Designing a minibinder against ATP synthase subunit epsilon

The target is the epsilon subunit of the F1 portion of ATP synthase from Mycoplasmopsis. The binding site spans a set of beta strands, their neighbouring loops and a helix near the C-terminus.

Target sequence: MSEKTTHLRIITTDKIFFEDDVRIVTLNTSNGYTGILPKHTPFFTNIEIGKLTINYEKDPDYRVCTISNGLLYVDPEKISILTDDIIFADEIDIEKAEIDRRLALKNLEVYKNTHEALKYELKLKKALNRIDVFYSTRK

Starting design, a 75-residue minibinder: RRVRKLELRPPDLNITDEDLIAAARLYFAMRRVMEDADLEEFEAYFEENKDRLPPIFELVYEDDDGRIHRRRRRR

All structures here are predicted, and every verdict on binding is computed from them rather than measured.

Initially, the binder's first strand and the following loop lie around target Phe44 and Tyr73, while its first helix runs past target Leu82 and Asp84 toward the target helix. Target residues are labelled as such throughout, and all others belong to the binder. Each variant is built on the current lead, the best design so far, and compared with it.

Variant 1. With Ala24Ser, Tyr27Thr and Phe28Tyr, the predicted association with the target deteriorates. All three sit in the first helix. Ser24 still meets target Leu82, but Thr27 loses the tyrosine's contact with target Leu71. Where Phe28 lay against target Gly70, Leu82, Thr83 and Asp84, Tyr28 keeps only the aspartate. Reduced nonpolar packing is a plausible cause, and the starting design remains the current lead.

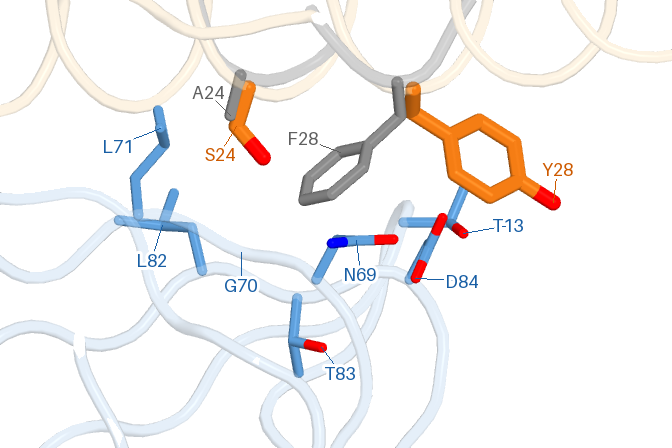
Phe28Tyr and Ala24Ser, with old side chains in gray, new ones in orange and target residues, including Leu82 and Asp84, in blue. In every panel, a dashed line is a polar contact in that particular model; the discussion ignores those that don't recur across predictions.

Variant 2. As a result of Ile21Arg and Asp36Thr, predicted affinity increases. In the first helix, Ile21 only grazed target Leu82, and the longer Arg21 also brushes target Ile11 and Asp14. Thr36 trades a salt bridge with target Lys119 for light contact with target His115 and Glu116. Elsewhere, Glu7 gains a hydrogen bond to target Ser30, and Tyr27 reaches target Gly70, suggesting a better overall fit. Neither substitution can be credited alone, and both are carried forward.

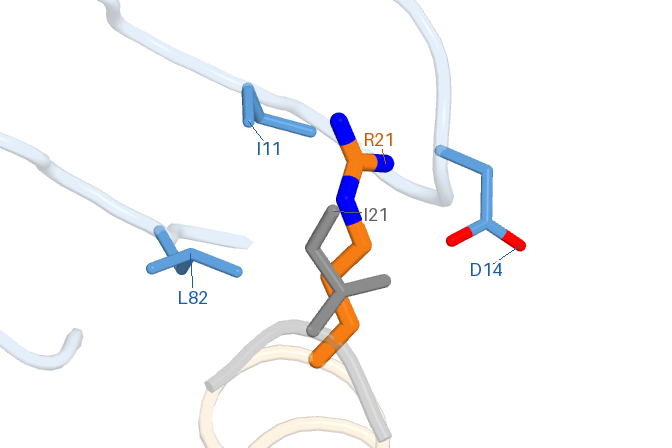
Ile21Arg beside target Ile11, Asp14 and Leu82.

Variant 3. Think of Arg2Ala, Glu7Lys and Glu41Met as a large downgrade to predicted binding. No reliable bound arrangement emerges. In the current lead, loop residue Arg2 touches target His115, and strand residue Glu7 meets target Ser30 and Asn46, while Glu41 in the second helix has no stable partner. Shortening Arg2 or reversing the charge at position 7 could be responsible. All three are dropped.

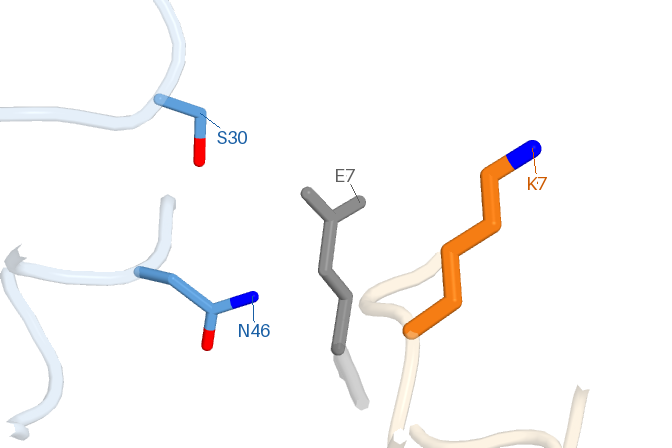
Glu7Lys with target Ser30 and Asn46.

Variant 4. The variant assessed here carries Leu8Val and Arg75Gln, and its computed binding is on par with that of the current lead. Valine, a nonpolar residue well suited to strands, preserves the leucine's contacts with target Phe44 and Leu71 and its backbone hydrogen bond to target Asn46. Terminal position 75 makes no lasting contact either way. Neither is adopted.

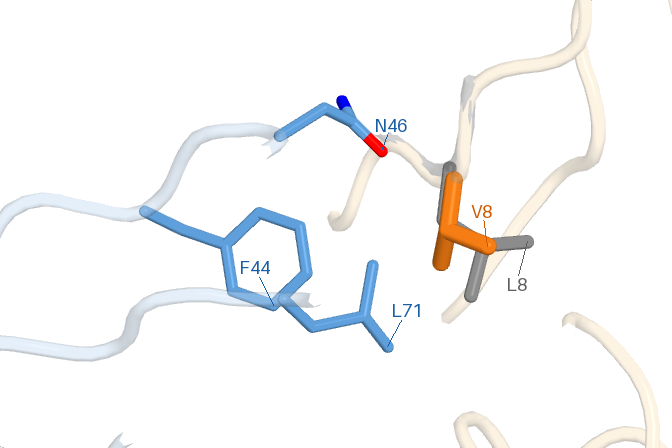
Leu8Val with target Phe44, Asn46 and Leu71.

Variant 5. The Leu20Lys and Arg25Asn variant is set against the current lead, and its modelled binding is far inferior. The binder cannot be placed with confidence. Within the first helix, Arg25 had no steady partner, whereas Leu20 nestled among target Phe44, Tyr73 and Leu82. Burying a charged lysine in that hydrophobic patch is the likelier problem. Both are discarded.

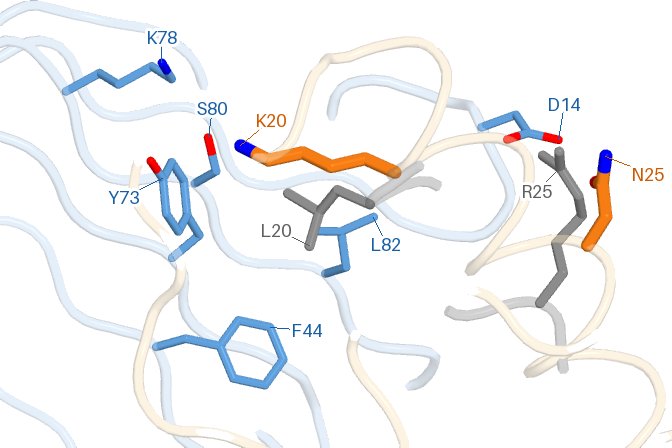
Leu20Lys and Arg25Asn laid onto the earlier design's pose, with target Asp14, Phe44, Tyr73 and Leu82.

Variant 6. With Tyr27Arg and Met34Arg, the modelled association deteriorates sharply. No dependable complex is predicted, so only the old contacts offer clues: Tyr27 rested on target Gly70 and Leu71, and Met34 on target Leu118. Both helix positions face leucines, which probably make poor neighbours for a charged group. The current lead stands.

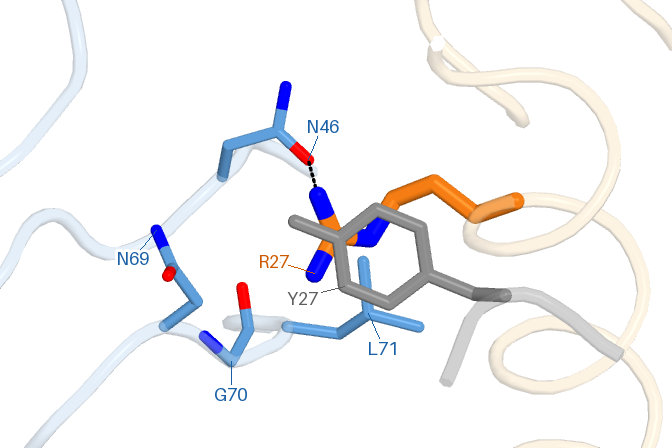
Tyr27Arg near target Asn69, Gly70 and Leu71.

Variant 7. As a result of Leu13Arg, Asp38Glu and Phe57Ile, expected affinity decreases greatly. Loop residue Leu13 lay against target Pro42 and Phe43, with a backbone hydrogen bond to target Tyr73, and Arg13 keeps none of this. In the second strand, Ile57 loses target Phe44, while loop position 38 still skims target His115. Ile15 also leaves target Phe44, and Met34 leaves target Leu118. The hydrophobic interface appears broadly loosened, and nothing is kept.

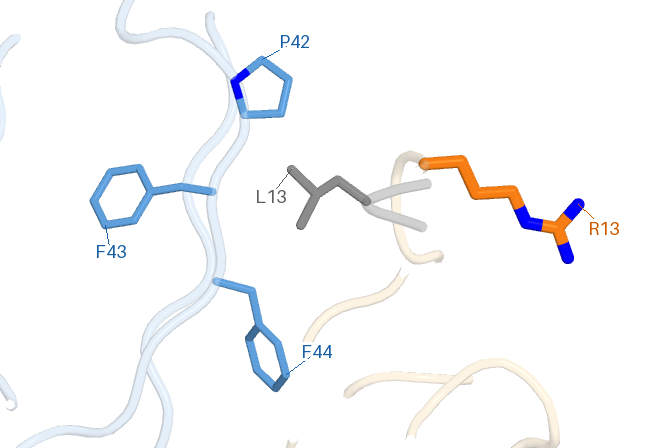
Leu13Arg with target Pro42, Phe43 and Phe44.

Variant 8. Think of Phe28Arg and Thr36Asp as a major downgrade to computed binding. The variant has no trustworthy pose and is set aside. Thr36 touched target His115 and Glu116 only lightly, and the starting design accommodated aspartate there. Suspicion therefore falls mainly on losing the Phe28 ring, which covered target Gly70, Leu82, Thr83 and Asp84.

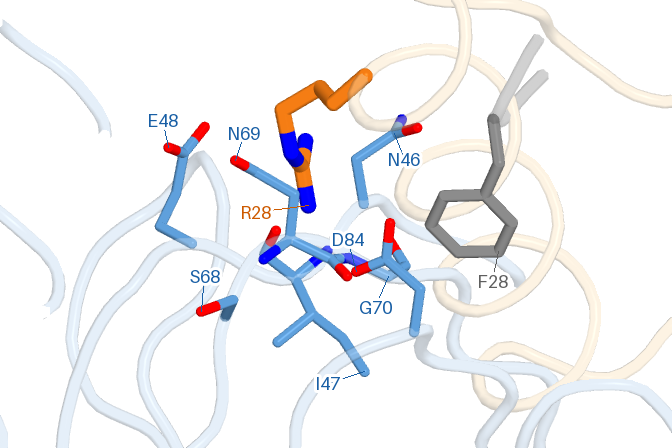
Phe28Arg laid onto the earlier design's pose, near target Asn69, Gly70 and Asp84.

Variant 9. Here Leu8Val, Leu26Ile and Thr36Asp are assessed, and predicted binding is weaker than that of the current lead. Val8 again preserves the strand contacts, and helix position 26 has no steady partner before or after. Asp36 restores the salt bridge with target Lys119, but Met34 loses target Leu118. Together with variant 2, this suggests that threonine suits position 36 better, although an indirect effect of Ile26 remains possible. The current lead stays.

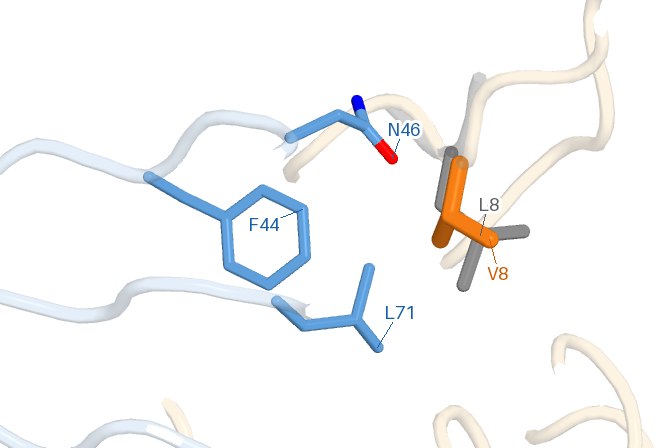
Leu8Val beside target Phe44, Asn46 and Leu71.

Variant 10. Set against the current lead, the Leu13Ile, Leu20Met and Phe28Leu variant shows far inferior predicted binding. Ile13 loses the leucine's hold on target Pro42, Phe43 and Tyr73. Leu28 retains target Thr83 and Asp84 but gives up target Gly70 and Leu82, while Met20 adds target Leu71 and Leu72 to its position's contacts. All three remain hydrophobic, so shape seems to matter as well. None is retained.

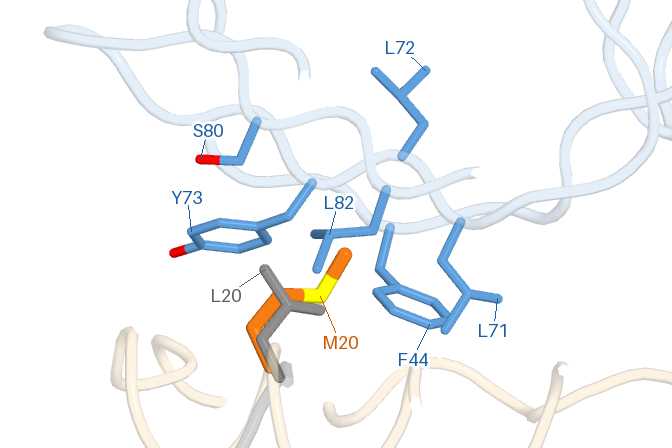
Leu20Met among target Phe44, Leu71, Leu72, Tyr73 and Leu82.

Variant 11. With Glu7Gln and Glu35Met, the predicted association seems to hold. Gln7 keeps the hydrogen bond to target Ser30 and the contact with target Asn46, so neither appears to need a negative charge. In the first helix, Glu35 touched target Lys119, and Met35 extends to target Leu118 and Leu122 too, with no net benefit for the pair. The current lead is unchanged.

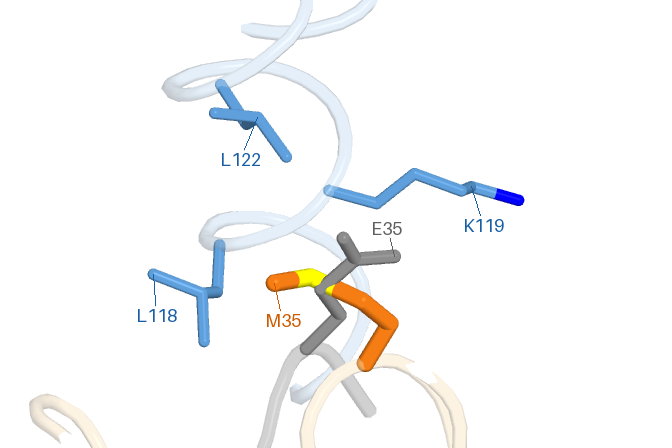
Glu35Met with target Leu118, Lys119 and Leu122.

Variant 12. As a result of Tyr27Arg alone, computed affinity decreases steeply. Arg27 still touches target Leu71 and forms a hydrogen bond to target Asn69, but loses target Gly70. Meanwhile, the hydrogen bonds from Arg31 to target Asn69 and from Glu7 to target Ser30 disappear. The flat ring probably fits this surface better, and arginine may compete with its neighbour one helical turn away. Tyr27 stays.

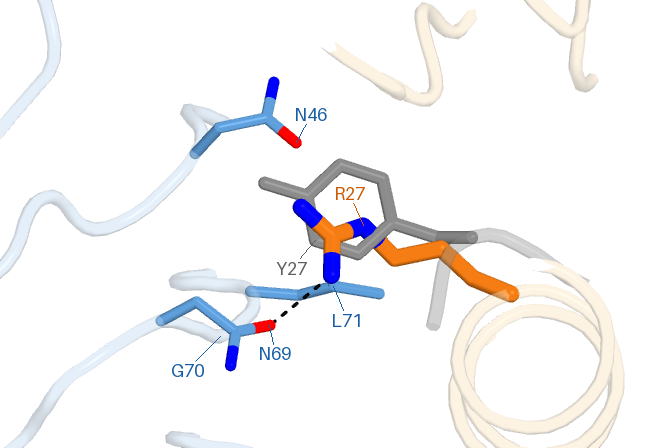
Tyr27Arg with target Asn46, Asn69, Gly70 and Leu71.

Variant 13. Think of Pro10Ala, Arg31Phe and Asp38Ser as an upgrade to predicted binding. Ala10 keeps the proline's contact with target Phe44, and Ser38 sheds a faint contact with target His115. Phe31 cannot hydrogen-bond to target Asn69 as arginine did, but still rests against it and reaches target Leu122. Thr36 gains target Lys119, while Tyr27 loses target Gly70. New nonpolar packing against the target helix may explain the gain, though Phe31 is not tested alone. All three enter the current lead.

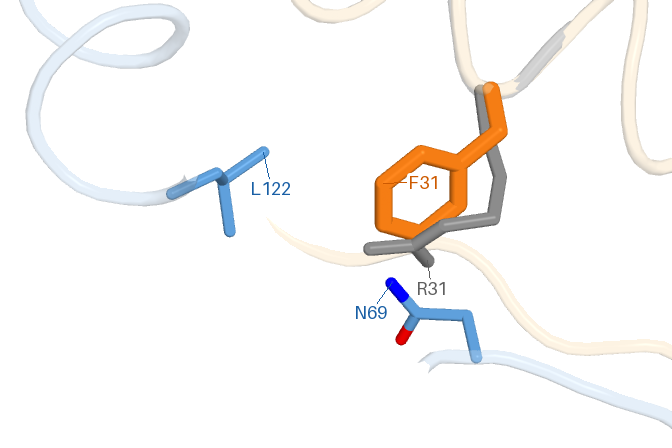
Arg31Phe with target Asn69 and Leu122.

Variant 14. It is Leu8Ala that is assessed here, and its modelled binding is far weaker than that of the current lead. Ala8 keeps target Phe44 but loses target Leu71 and the backbone hydrogen bond to target Asn46. The strand appears to slip: Leu6 takes over that bond and meets target Phe44, Lys5 replaces Glu7 against target Asn46, and Ala10 leaves target Phe44. Since valine preserved the contacts, alanine is probably too small to anchor the strand. Leu8 stays.

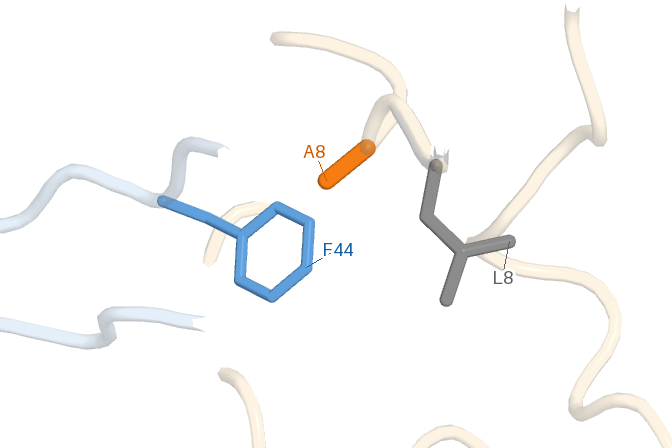
Leu8Ala beside target Phe44, with the old binder laid onto the new pose.

Variant 15. The Ile15Met, Leu20Tyr and Ala24Leu variant is compared with the current lead, and its expected binding is far inferior. Met15 and Tyr20 still meet target Phe44 and Tyr73, Tyr20 and Leu24 still meet target Leu82, and Leu24 adds target Leu71. Further along, however, Phe28 loses target Leu82, and Thr36 loses target Glu116 and Lys119. The added bulk may prop the helix away from the surface. All three are dropped.

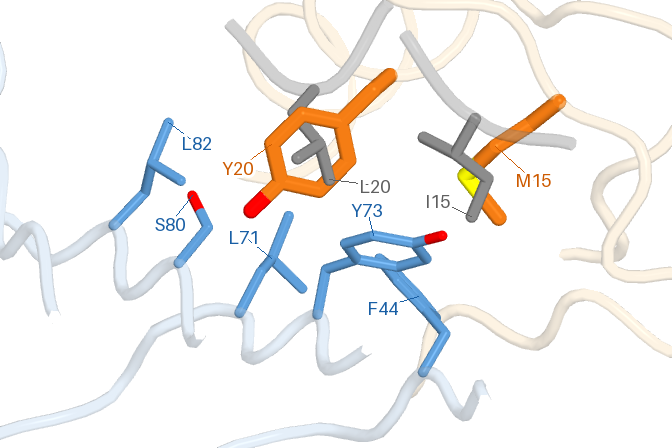
Leu20Tyr and Ile15Met with target Phe44, Tyr73 and Leu82.

Variant 16. With Arg9Asp and Ala10Phe, the computed association deteriorates. In the first strand, Asp9 loses the arginine's glancing contact with target Phe44, while Phe10 touches that residue just as alanine did. Nearby, Leu13 loses target Phe43. The large ring may disturb the loop, though the charge reversal could also contribute. Neither is kept.

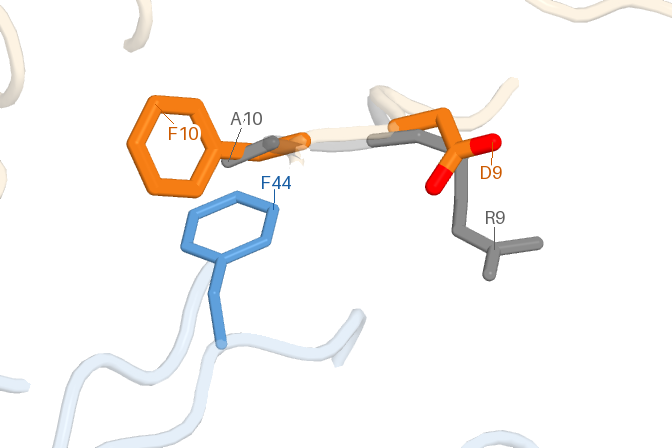
Ala10Phe and Arg9Asp beside target Phe44.

Variant 17. As a result of Pro11Leu, predicted affinity increases. Neither residue at this loop position makes a stable contact with the target, so contacts do not explain the gain. Removing proline's backbone constraint might let the loop settle more comfortably. The substitution is carried forward.

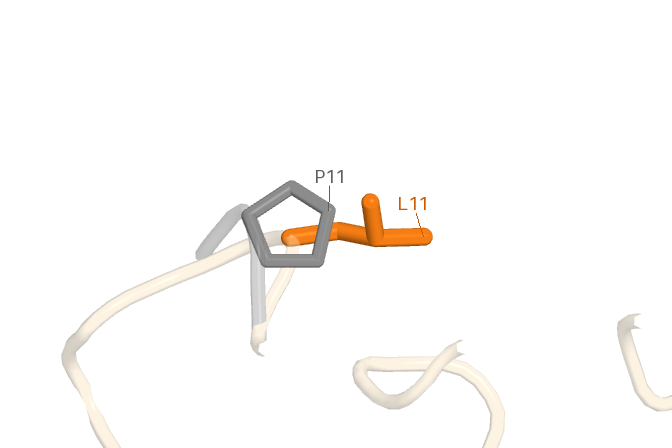
Pro11Leu, with no target residue close enough to be drawn.

Variant 17 is the best design overall. It combines Pro10Ala, Pro11Leu, Ile21Arg, Arg31Phe, Asp36Thr and Asp38Ser, has a confidently modelled interface, and is predicted to bind far better than the starting design.

Final sequence: RRVRKLELRALDLNITDEDLRAAARLYFAMFRVMETASLEEFEAYFEENKDRLPPIFELVYEDDDGRIHRRRRRR

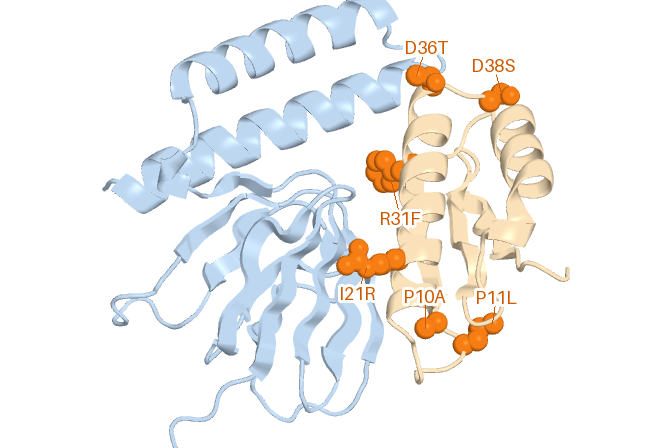
The final complex, with the target pale blue, the binder pale orange and side chains that differ from the start as orange spheres.

The predictions favor a closely fitted hydrophobic face over target Phe44, Leu71, Tyr73 and Leu82. On the binder, position 8 needs a nonpolar side chain larger than alanine, with its backbone bonded to target Asn46. Leu13, Ile15, Leu20, a small Ala24 and Phe57 complete this face, although they were only changed in combinations. Aromatic rings are favored at positions 27 and 28, with the clearest evidence for Tyr27.

Toward the target helix, the favored design places Phe31 against target Leu122 and Met34 against target Leu118, with neutral threonine at position 36. Polar residues suit the rim: glutamate or glutamine at position 7 bonds to target Ser30, Arg21 lies against target Ile11, and the untested Arg32 pairs with target Asp84. In the loop, leucine is preferred to proline at position 11.

The predictions argue against putting charge into the hydrophobic face, shrinking its anchors or crowding it with larger residues. Even conservative swaps there deserve caution, and an added salt bridge or hydrogen bond should not be expected to make up for lost packing.